Scientist: What surface does the binder cover on this TIR domain-containing protein from the Terrabacteria group?

Colleague: A patch of helices and loops, with aromatic side chains flanked by charged ones. The structures and binding outcomes here are computational estimates, and none has been measured.

Scientist: The target is: MAQTVRDQVFISYSRKDKVWLDRLYDMLAPLLRAGQIKIWDDTHIVPGTRWYEEITDAISSAKVAVLLVSANFLASDFIAKHELTPILEAAKKEHVTILWIAVGHCLYQYTELKDYQAVNNPAKPLGSLSSSMRNKELTRICKEIIKHI

The starting minibinder, 92 residues long, is: MSKVSEEEKAEIKKQLAQLSKDEVLDFPEIWYNNRGNPERFVEDLGELGEEARRRGHLPGPLNPELFKLLLLMTDEEFEEFMNEVFEEMARQ

Here is the predicted structure of the unmutated complex.
């Protein structure tokens, strides 16, 4: 198993959309248990540390940034300042691969995300799908994430 | 000079210290996204507090007039305040 300087997946999400973070973790659970994928999200912040420095450090270690994009995500000044802007800067320098997932309908076309193709069809975000079709799409999306590790 | 006193910050920290880590992590997004809307801030804070009470973490509601003082902070002041909160959680 090879390791690199950037070797983890950073997941950016609005805490109002935490259900999608949980569903992604559920789908990736076998790989996480096997140590084949390393994921960071803000629930990994450790008490006793400087809160936003943890976020900054995690982005600096990211090979892949997965963005769970919704109207909540795009409306969040917190995410824009501390996560999206630094991730986009790292992606422009080709340090990070961006894989964004449409979980809800949103105006992504009016943001910098217009220049990045979503992993799924934003006209059919995960939240608009039946449970069966959602699970099928999550499986495909997780396979796409795995390709970039 | 900050518009929020050290005594006022200490009182807010006492209430935040009753929350779980996951509940404290919800708070920065509540602050950032509602800085210009005190009524929405109180609403979202109330939802956080009701969830924490339902889980048995709080004996009563969070004090919204006390927490609204944080809306006087700049981004930099709030970020340092939250750093202090997280640093202090390790002592519990």
């Amino acid at each position: 198993m090879a390791q690199t300087v950037r070797d983890q997946v950073f997941i950016s999400y609005s805490r109002k959309d935490k259900v999608w973070l949980d569903r992604l973790y559920d789908m990736l659970a076998p790989l996480l248990r096997a140590g084949q994928i390393k994921i960071w999200d803000d629930t990994h912040i450790v008490p006793g540390t400087r809160w936003y420095e943890e976020i900054t450090d995690a982005i600096s270690s990211a090979k892949v940034a997965v963005l769970l994009v919704s109207a909540n995500f795009l409306a969040s000044d917190f995410i824009a300042k501390h996560e999206l802007t630094p991730i986009l800067e790292a992606a422009k320098k080709e340090h990070v691969t961006i894989l964004w997932i449409a979980v809800g309908h949103c105006l992504y076309q009016y943001t910098e995300l217009k220049d990045y193709q979503a992993v799924n069809n934003p006209a059919k975000p995960l939240g608009s799908l039946s449970s069966s079709m959602r699970n099928k799409e999550l499986t495909r999306i997780c396979k796409e994430i795995i390709k970039h590790i | 000079m900050s518009k929020v006193s050290e005594e006022e910050k200490a009182e807010i920290k006492k209430q935040l210290a009753q929350l779980s880590k996951d509940e404290v992590l919800d708070f920065p997004e509540i602050w950032y996204n509602n800085r210009g809307n005190p009524e929405r801030f109180v609403e979202d804070l109330g939802e956080l507090g009701e969830e924490a009470r339902r889980r048995g973490h709080l004996p009563g509601p969070l004090n919204p007039e006390l927490f609204k003082l944080l809306l006087l902070m700049t981004d930099e002041e709030f970020e340092e305040f939250m750093n202090e909160v997280f640093e202090e959680m390790a002592r519990q």

What does the replacement E29G do in the binder's second helix?

Colleague: Computed binding goes down sharply. The binder's Glu29 hydrogen-bonds to the target's Ser14 and the backbone of Arg15, whereas this variant has no reliable pose. Glycine removes that side chain and may also loosen the helix.

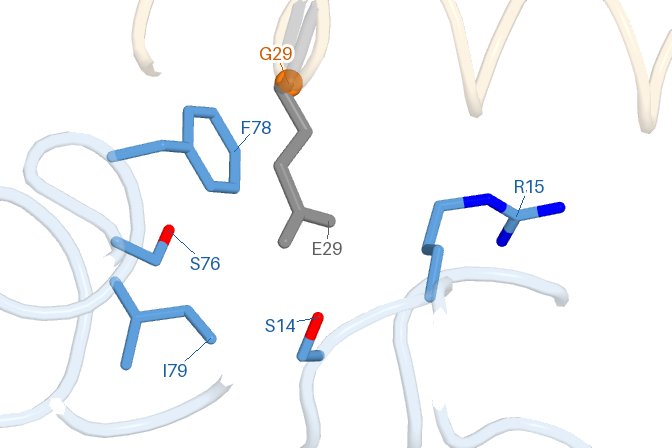
E29G overlaid on the earlier pose near the target's Ser14 and Arg15, with the old side chain gray, the new one orange and target residues blue. These views use one predicted model apiece and draw its polar contacts as dashes; the text goes by what most predictions agree on, which may be fewer bonds.

Scientist: What about E29A with Y32K and A90G?

Colleague: That is predicted to be very damaging, and the binder cannot be placed with confidence. Besides shortening its residue 29, it gives up Tyr32, which lies against the target's Asp77 and Phe78, and Ala90, which touches the target's Pro47. Any of these could matter.

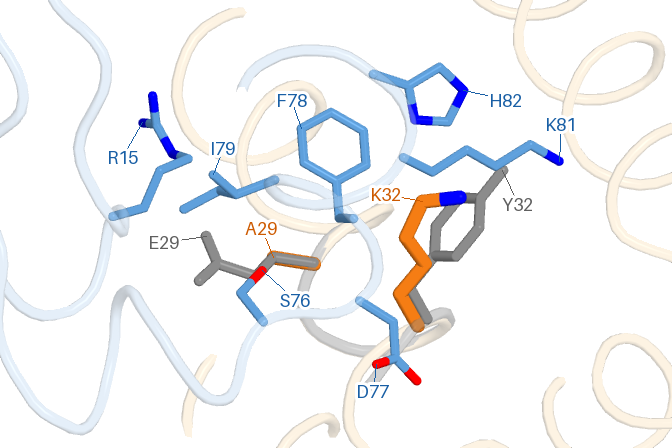
E29A and Y32K overlaid on the earlier pose, near the target's Arg15, Asp77 and Phe78.

Scientist: And K21R, E29N and Y32F together?

Colleague: They are computed to be strongly unfavorable, again with an uncertain pose. The binder's Lys21 normally hydrogen-bonds to the target backbone at Thr43 and Ile45. Arginine keeps its charge and phenylalanine keeps a ring at 32, so I suspect the shorter reach of the binder's Asn29, though nothing isolates it.

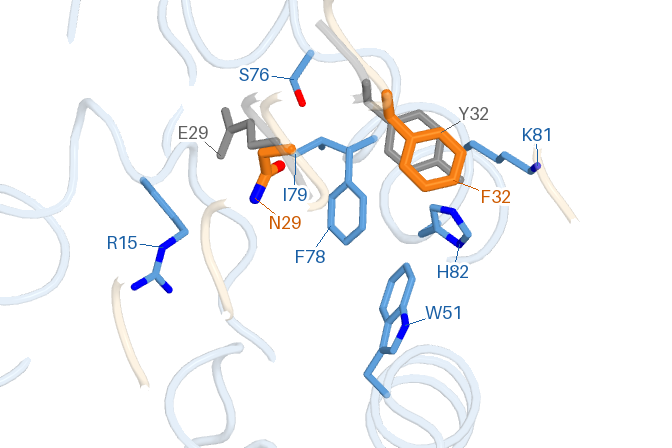
E29N and Y32F near the target's Arg15 and Phe78.

Scientist: Suppose the variant has E29R, Y32F and E87R.

Colleague: Computed binding goes down, though less steeply. No dependable pose emerges, but both charge reversals could bring repulsion: the binder's Glu29 sits by the target's Arg15, and its Glu87 forms a salt bridge with the target's Arg50. The starting sequence remains the working design.

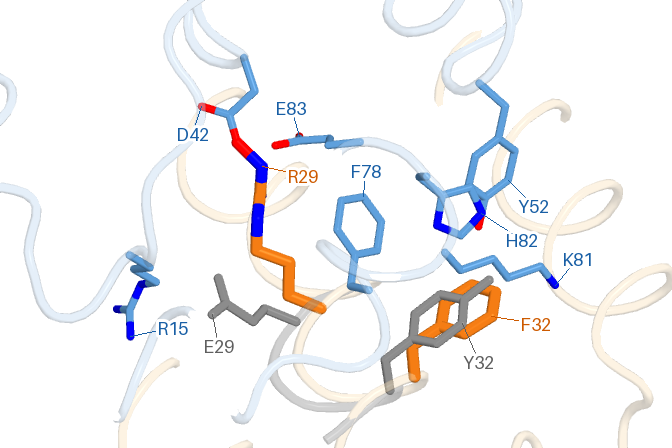
E29R and Y32F near the target's Arg15, Asp42 and Phe78.

Scientist: How do K21A and L72K fare?

Colleague: They are predicted to be tolerated, with little change, and are not kept. The binder's Ala21 still touches the target's Pro47 but loses lysine's hydrogen bonds, which therefore seem dispensable. Binder residue 72 makes no lasting contact either way.

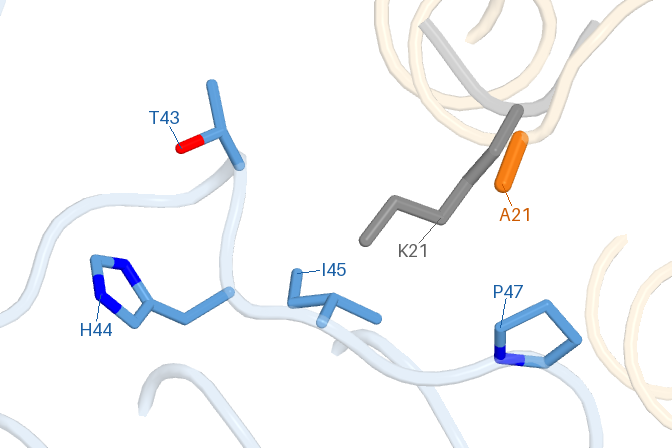
K21A beside the target's Thr43, Ile45 and Pro47.

Scientist: What happens with N33D?

Colleague: It is computed to be favorable and enters the working design. The binder's Asn33 rests on the target's Ser76 and hydrogen-bonds to the Asp77 backbone. Aspartate adds hydrogen bonds to the target's Ser76 and Phe78 backbone. A target helix begins there, and its exposed backbone NH groups probably suit a carboxylate. The gain comes despite a lost salt bridge between the binder's Asp26 and the target's Arg15.

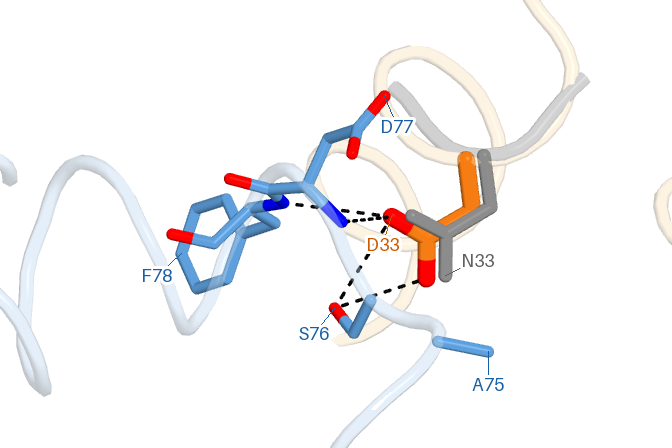
N33D beside the target's Ser76, Asp77 and Phe78.

Scientist: Do D22S and P28I change anything?

Colleague: Computed binding stays about level, so neither is adopted. The binder's Ser22 hydrogen-bonds to the target's Arg15, where aspartate only grazed Thr43. Its Ile28 reaches the target's Trp51 and Phe78, where proline met just Phe78. Meanwhile the binder's Leu25 leaves the target's Ile45 and its Glu29 leaves Ser14, perhaps offsetting those gains.

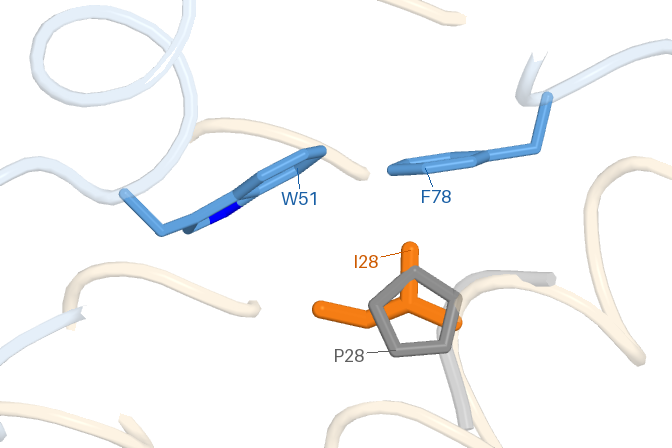
P28I with the target's Trp51 and Phe78.

Scientist: And P28I paired with L25M?

Colleague: This pair is predicted to be advantageous, and both carry forward. The binder's Leu25 touched the target's Thr43 and Ile45; flexible methionine nestles against Ile45, Trp51 and Phe78, with the binder's Ile28 on the same rings. Together they seem to fill this hydrophobic patch better. The binder's Glu29, however, now lies near the target's like-charged Asp42.

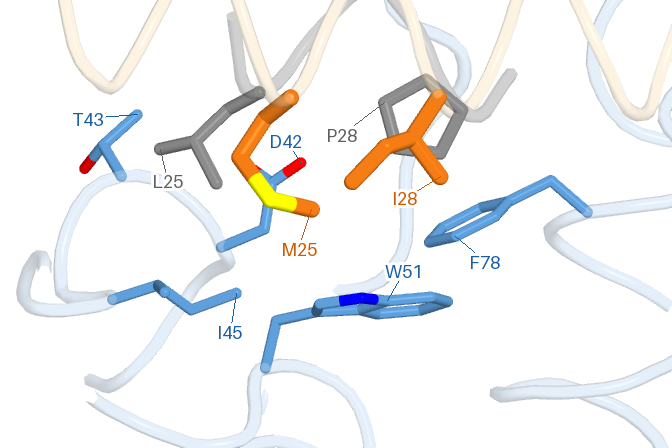
L25M and P28I with the target's Ile45, Trp51 and Phe78.

Scientist: What comes of E8V, K21A and E29Q?

Colleague: Computed binding goes up, and all three join the working design. The binder's Gln29 keeps glutamate's packing on the target's Arg15 and Phe78 while turning the likely repulsion from Asp42 into a hydrogen bond. That is the plausible source, since the binder's Val8 makes no steady contact and its Ala21 merely retains the target's Pro47. Glutamine also preserves glutamate's length, unlike the earlier replacements there.

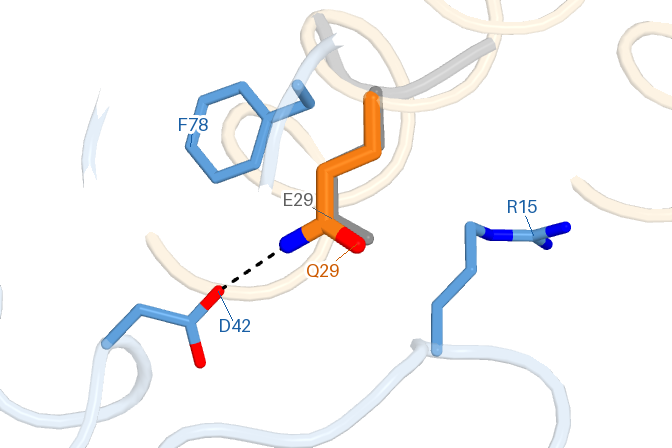
E29Q among the target's Arg15, Asp42 and Phe78.

Scientist: How about M25R, R35M and D44Q?

Colleague: The combination is computed to be highly unfavorable. The binder's Arg25 abandons the hydrophobic patch for the target's Asp42, and its Met35 loses arginine's salt bridge to the target's Asp77. A new hydrogen bond from the binder's Gln44 to the target's Arg15 apparently cannot compensate.

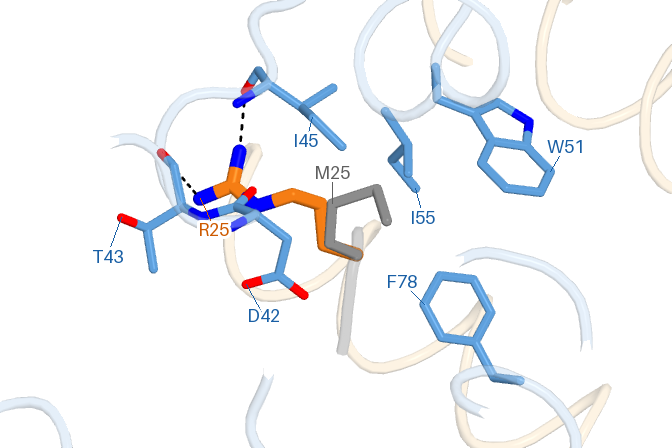
M25R near the target's Asp42, Ile45, Trp51 and Phe78.

Scientist: What if D22S comes with E79D?

Colleague: Computed binding goes up, and both stay. In the binder's fifth helix, Glu79 touched the target's Trp51 and formed a salt bridge with Lys81. Aspartate drops that bridge, packs against the target's Trp51 and Tyr52, and gains a backbone hydrogen bond to Trp51. The shorter side chain may let the helix sit closer. Binder residue 22 only brushes the target's Thr43 before and after, so it seems the lesser contributor.

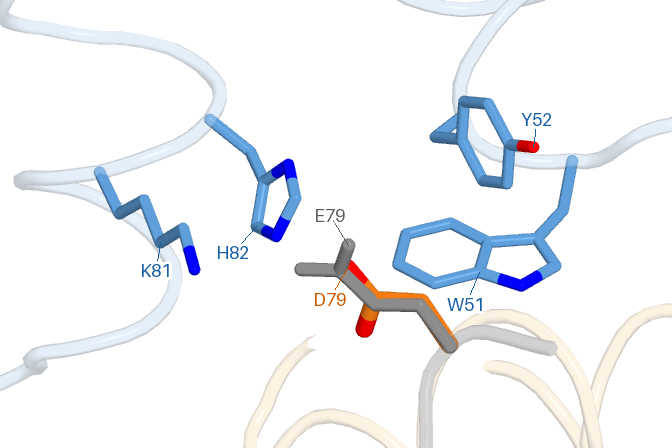
E79D near the target's Trp51, Tyr52 and Lys81.

Scientist: And D44R alone?

Colleague: It is predicted to be severely damaging, leaving no trustworthy pose. The binder's Asp44 forms a salt bridge with the target's Arg15, next to Lys16. Arginine would swap that attraction for repulsion.

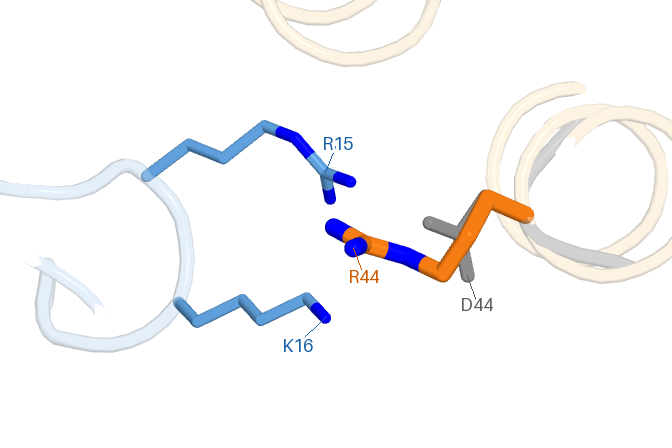
D44R overlaid on the earlier pose beside the target's Arg15 and Lys16.

Scientist: What do L70A, D75E and M89L do?

Colleague: They are computed to be favorable and pass into the working design. The binder's Glu75 keeps aspartate's salt bridge to the target's Lys81 and, being longer, also packs against it. Its Leu89 touches the target's Pro47 as methionine did, and its residue 70 has no steady contact in either form. The extra packing may help, but the credit cannot be divided.

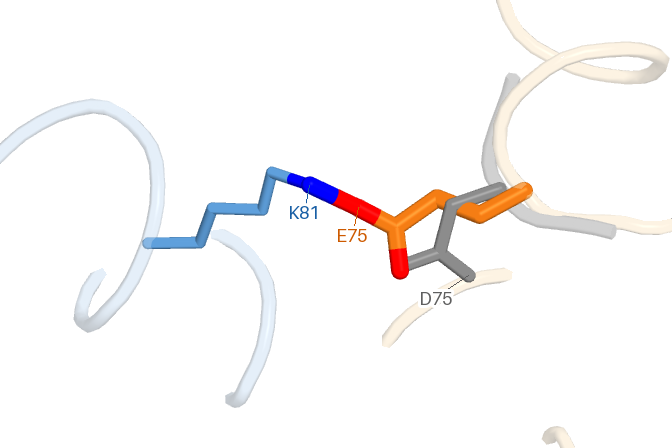
D75E with the target's Lys81.

Scientist: How does M25H with I28Y turn out?

Colleague: Computed binding goes down a long way. The binder's His25 hydrogen-bonds to the target's Asp42 but loses Trp51, while its Tyr28 keeps isoleucine's partners and adds a hydrogen bond to Trp51. The binder's Asp79 and Met82 also lose hold of that tryptophan, suggesting that these rigid, more polar rings disrupt the surrounding fit.

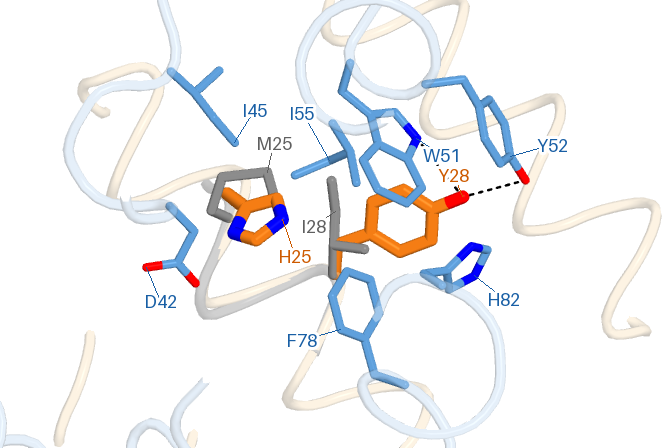
M25H and I28Y near the target's Asp42, Trp51 and Phe78.

Scientist: And I30W with A90Q?

Colleague: That variant is predicted to be very damaging, with no credible pose. The binder's Ile30 sits against the target's Arg15 and its Ala90 against Pro47. Larger side chains might crowd either spot, but the contacts cannot settle it.

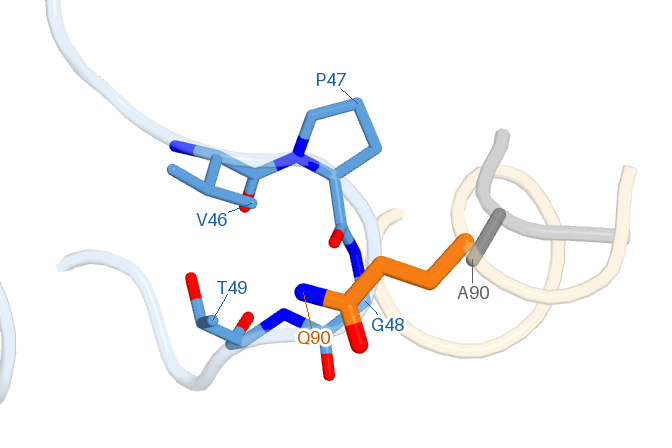
A90Q overlaid on the earlier pose near the target's Val46, Pro47 and Gly48.

Scientist: Which design is best overall?

Colleague: The one carrying E8V, K21A, D22S, L25M, P28I, E29Q, N33D, L70A, D75E, E79D and M89L. Its computed binding is far above the starting design's, and its interface is predicted with confidence.

Its sequence is: MSKVSEEVKAEIKKQLAQLSASEVMDFIQIWYDNRGNPERFVEDLGELGEEARRRGHLPGPLNPELFKLALLMTEEEFDEFMNEVFEELARQ

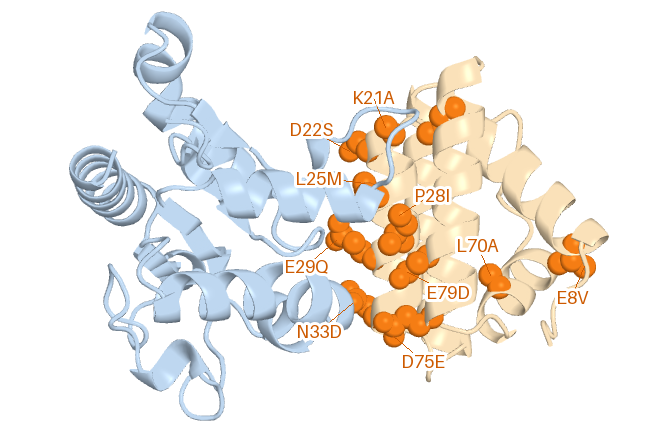
The final complex, with the target pale blue, the binder pale orange and side chains that differ from the start as orange spheres.

Scientist: So what does this target want from a binder?

Colleague: The predictions favor nonpolar packing around the target's Ile45, Trp51 and Phe78, supplied by the binder's Met25, Ile28, Met82 and Phe86, with its Ala21, Leu89 and Ala90 against the target's Pro47. Around that core, they favor binder glutamine at 29 beside the target's Asp42, and binder aspartates at 33 for the helix start, 44 for Arg15 and Lys16, and 79 for Trp51. Binder glutamates at 75 and 80 pair with the target's Lys81 and Arg50.

They argue against glycine at binder position 29 and positive charge at 44. Less certainly, since these came in combinations, they discourage other short residues or arginine at 29, polar residues at 25, and extra bulk at 30 or 90, as well as tyrosine at 28.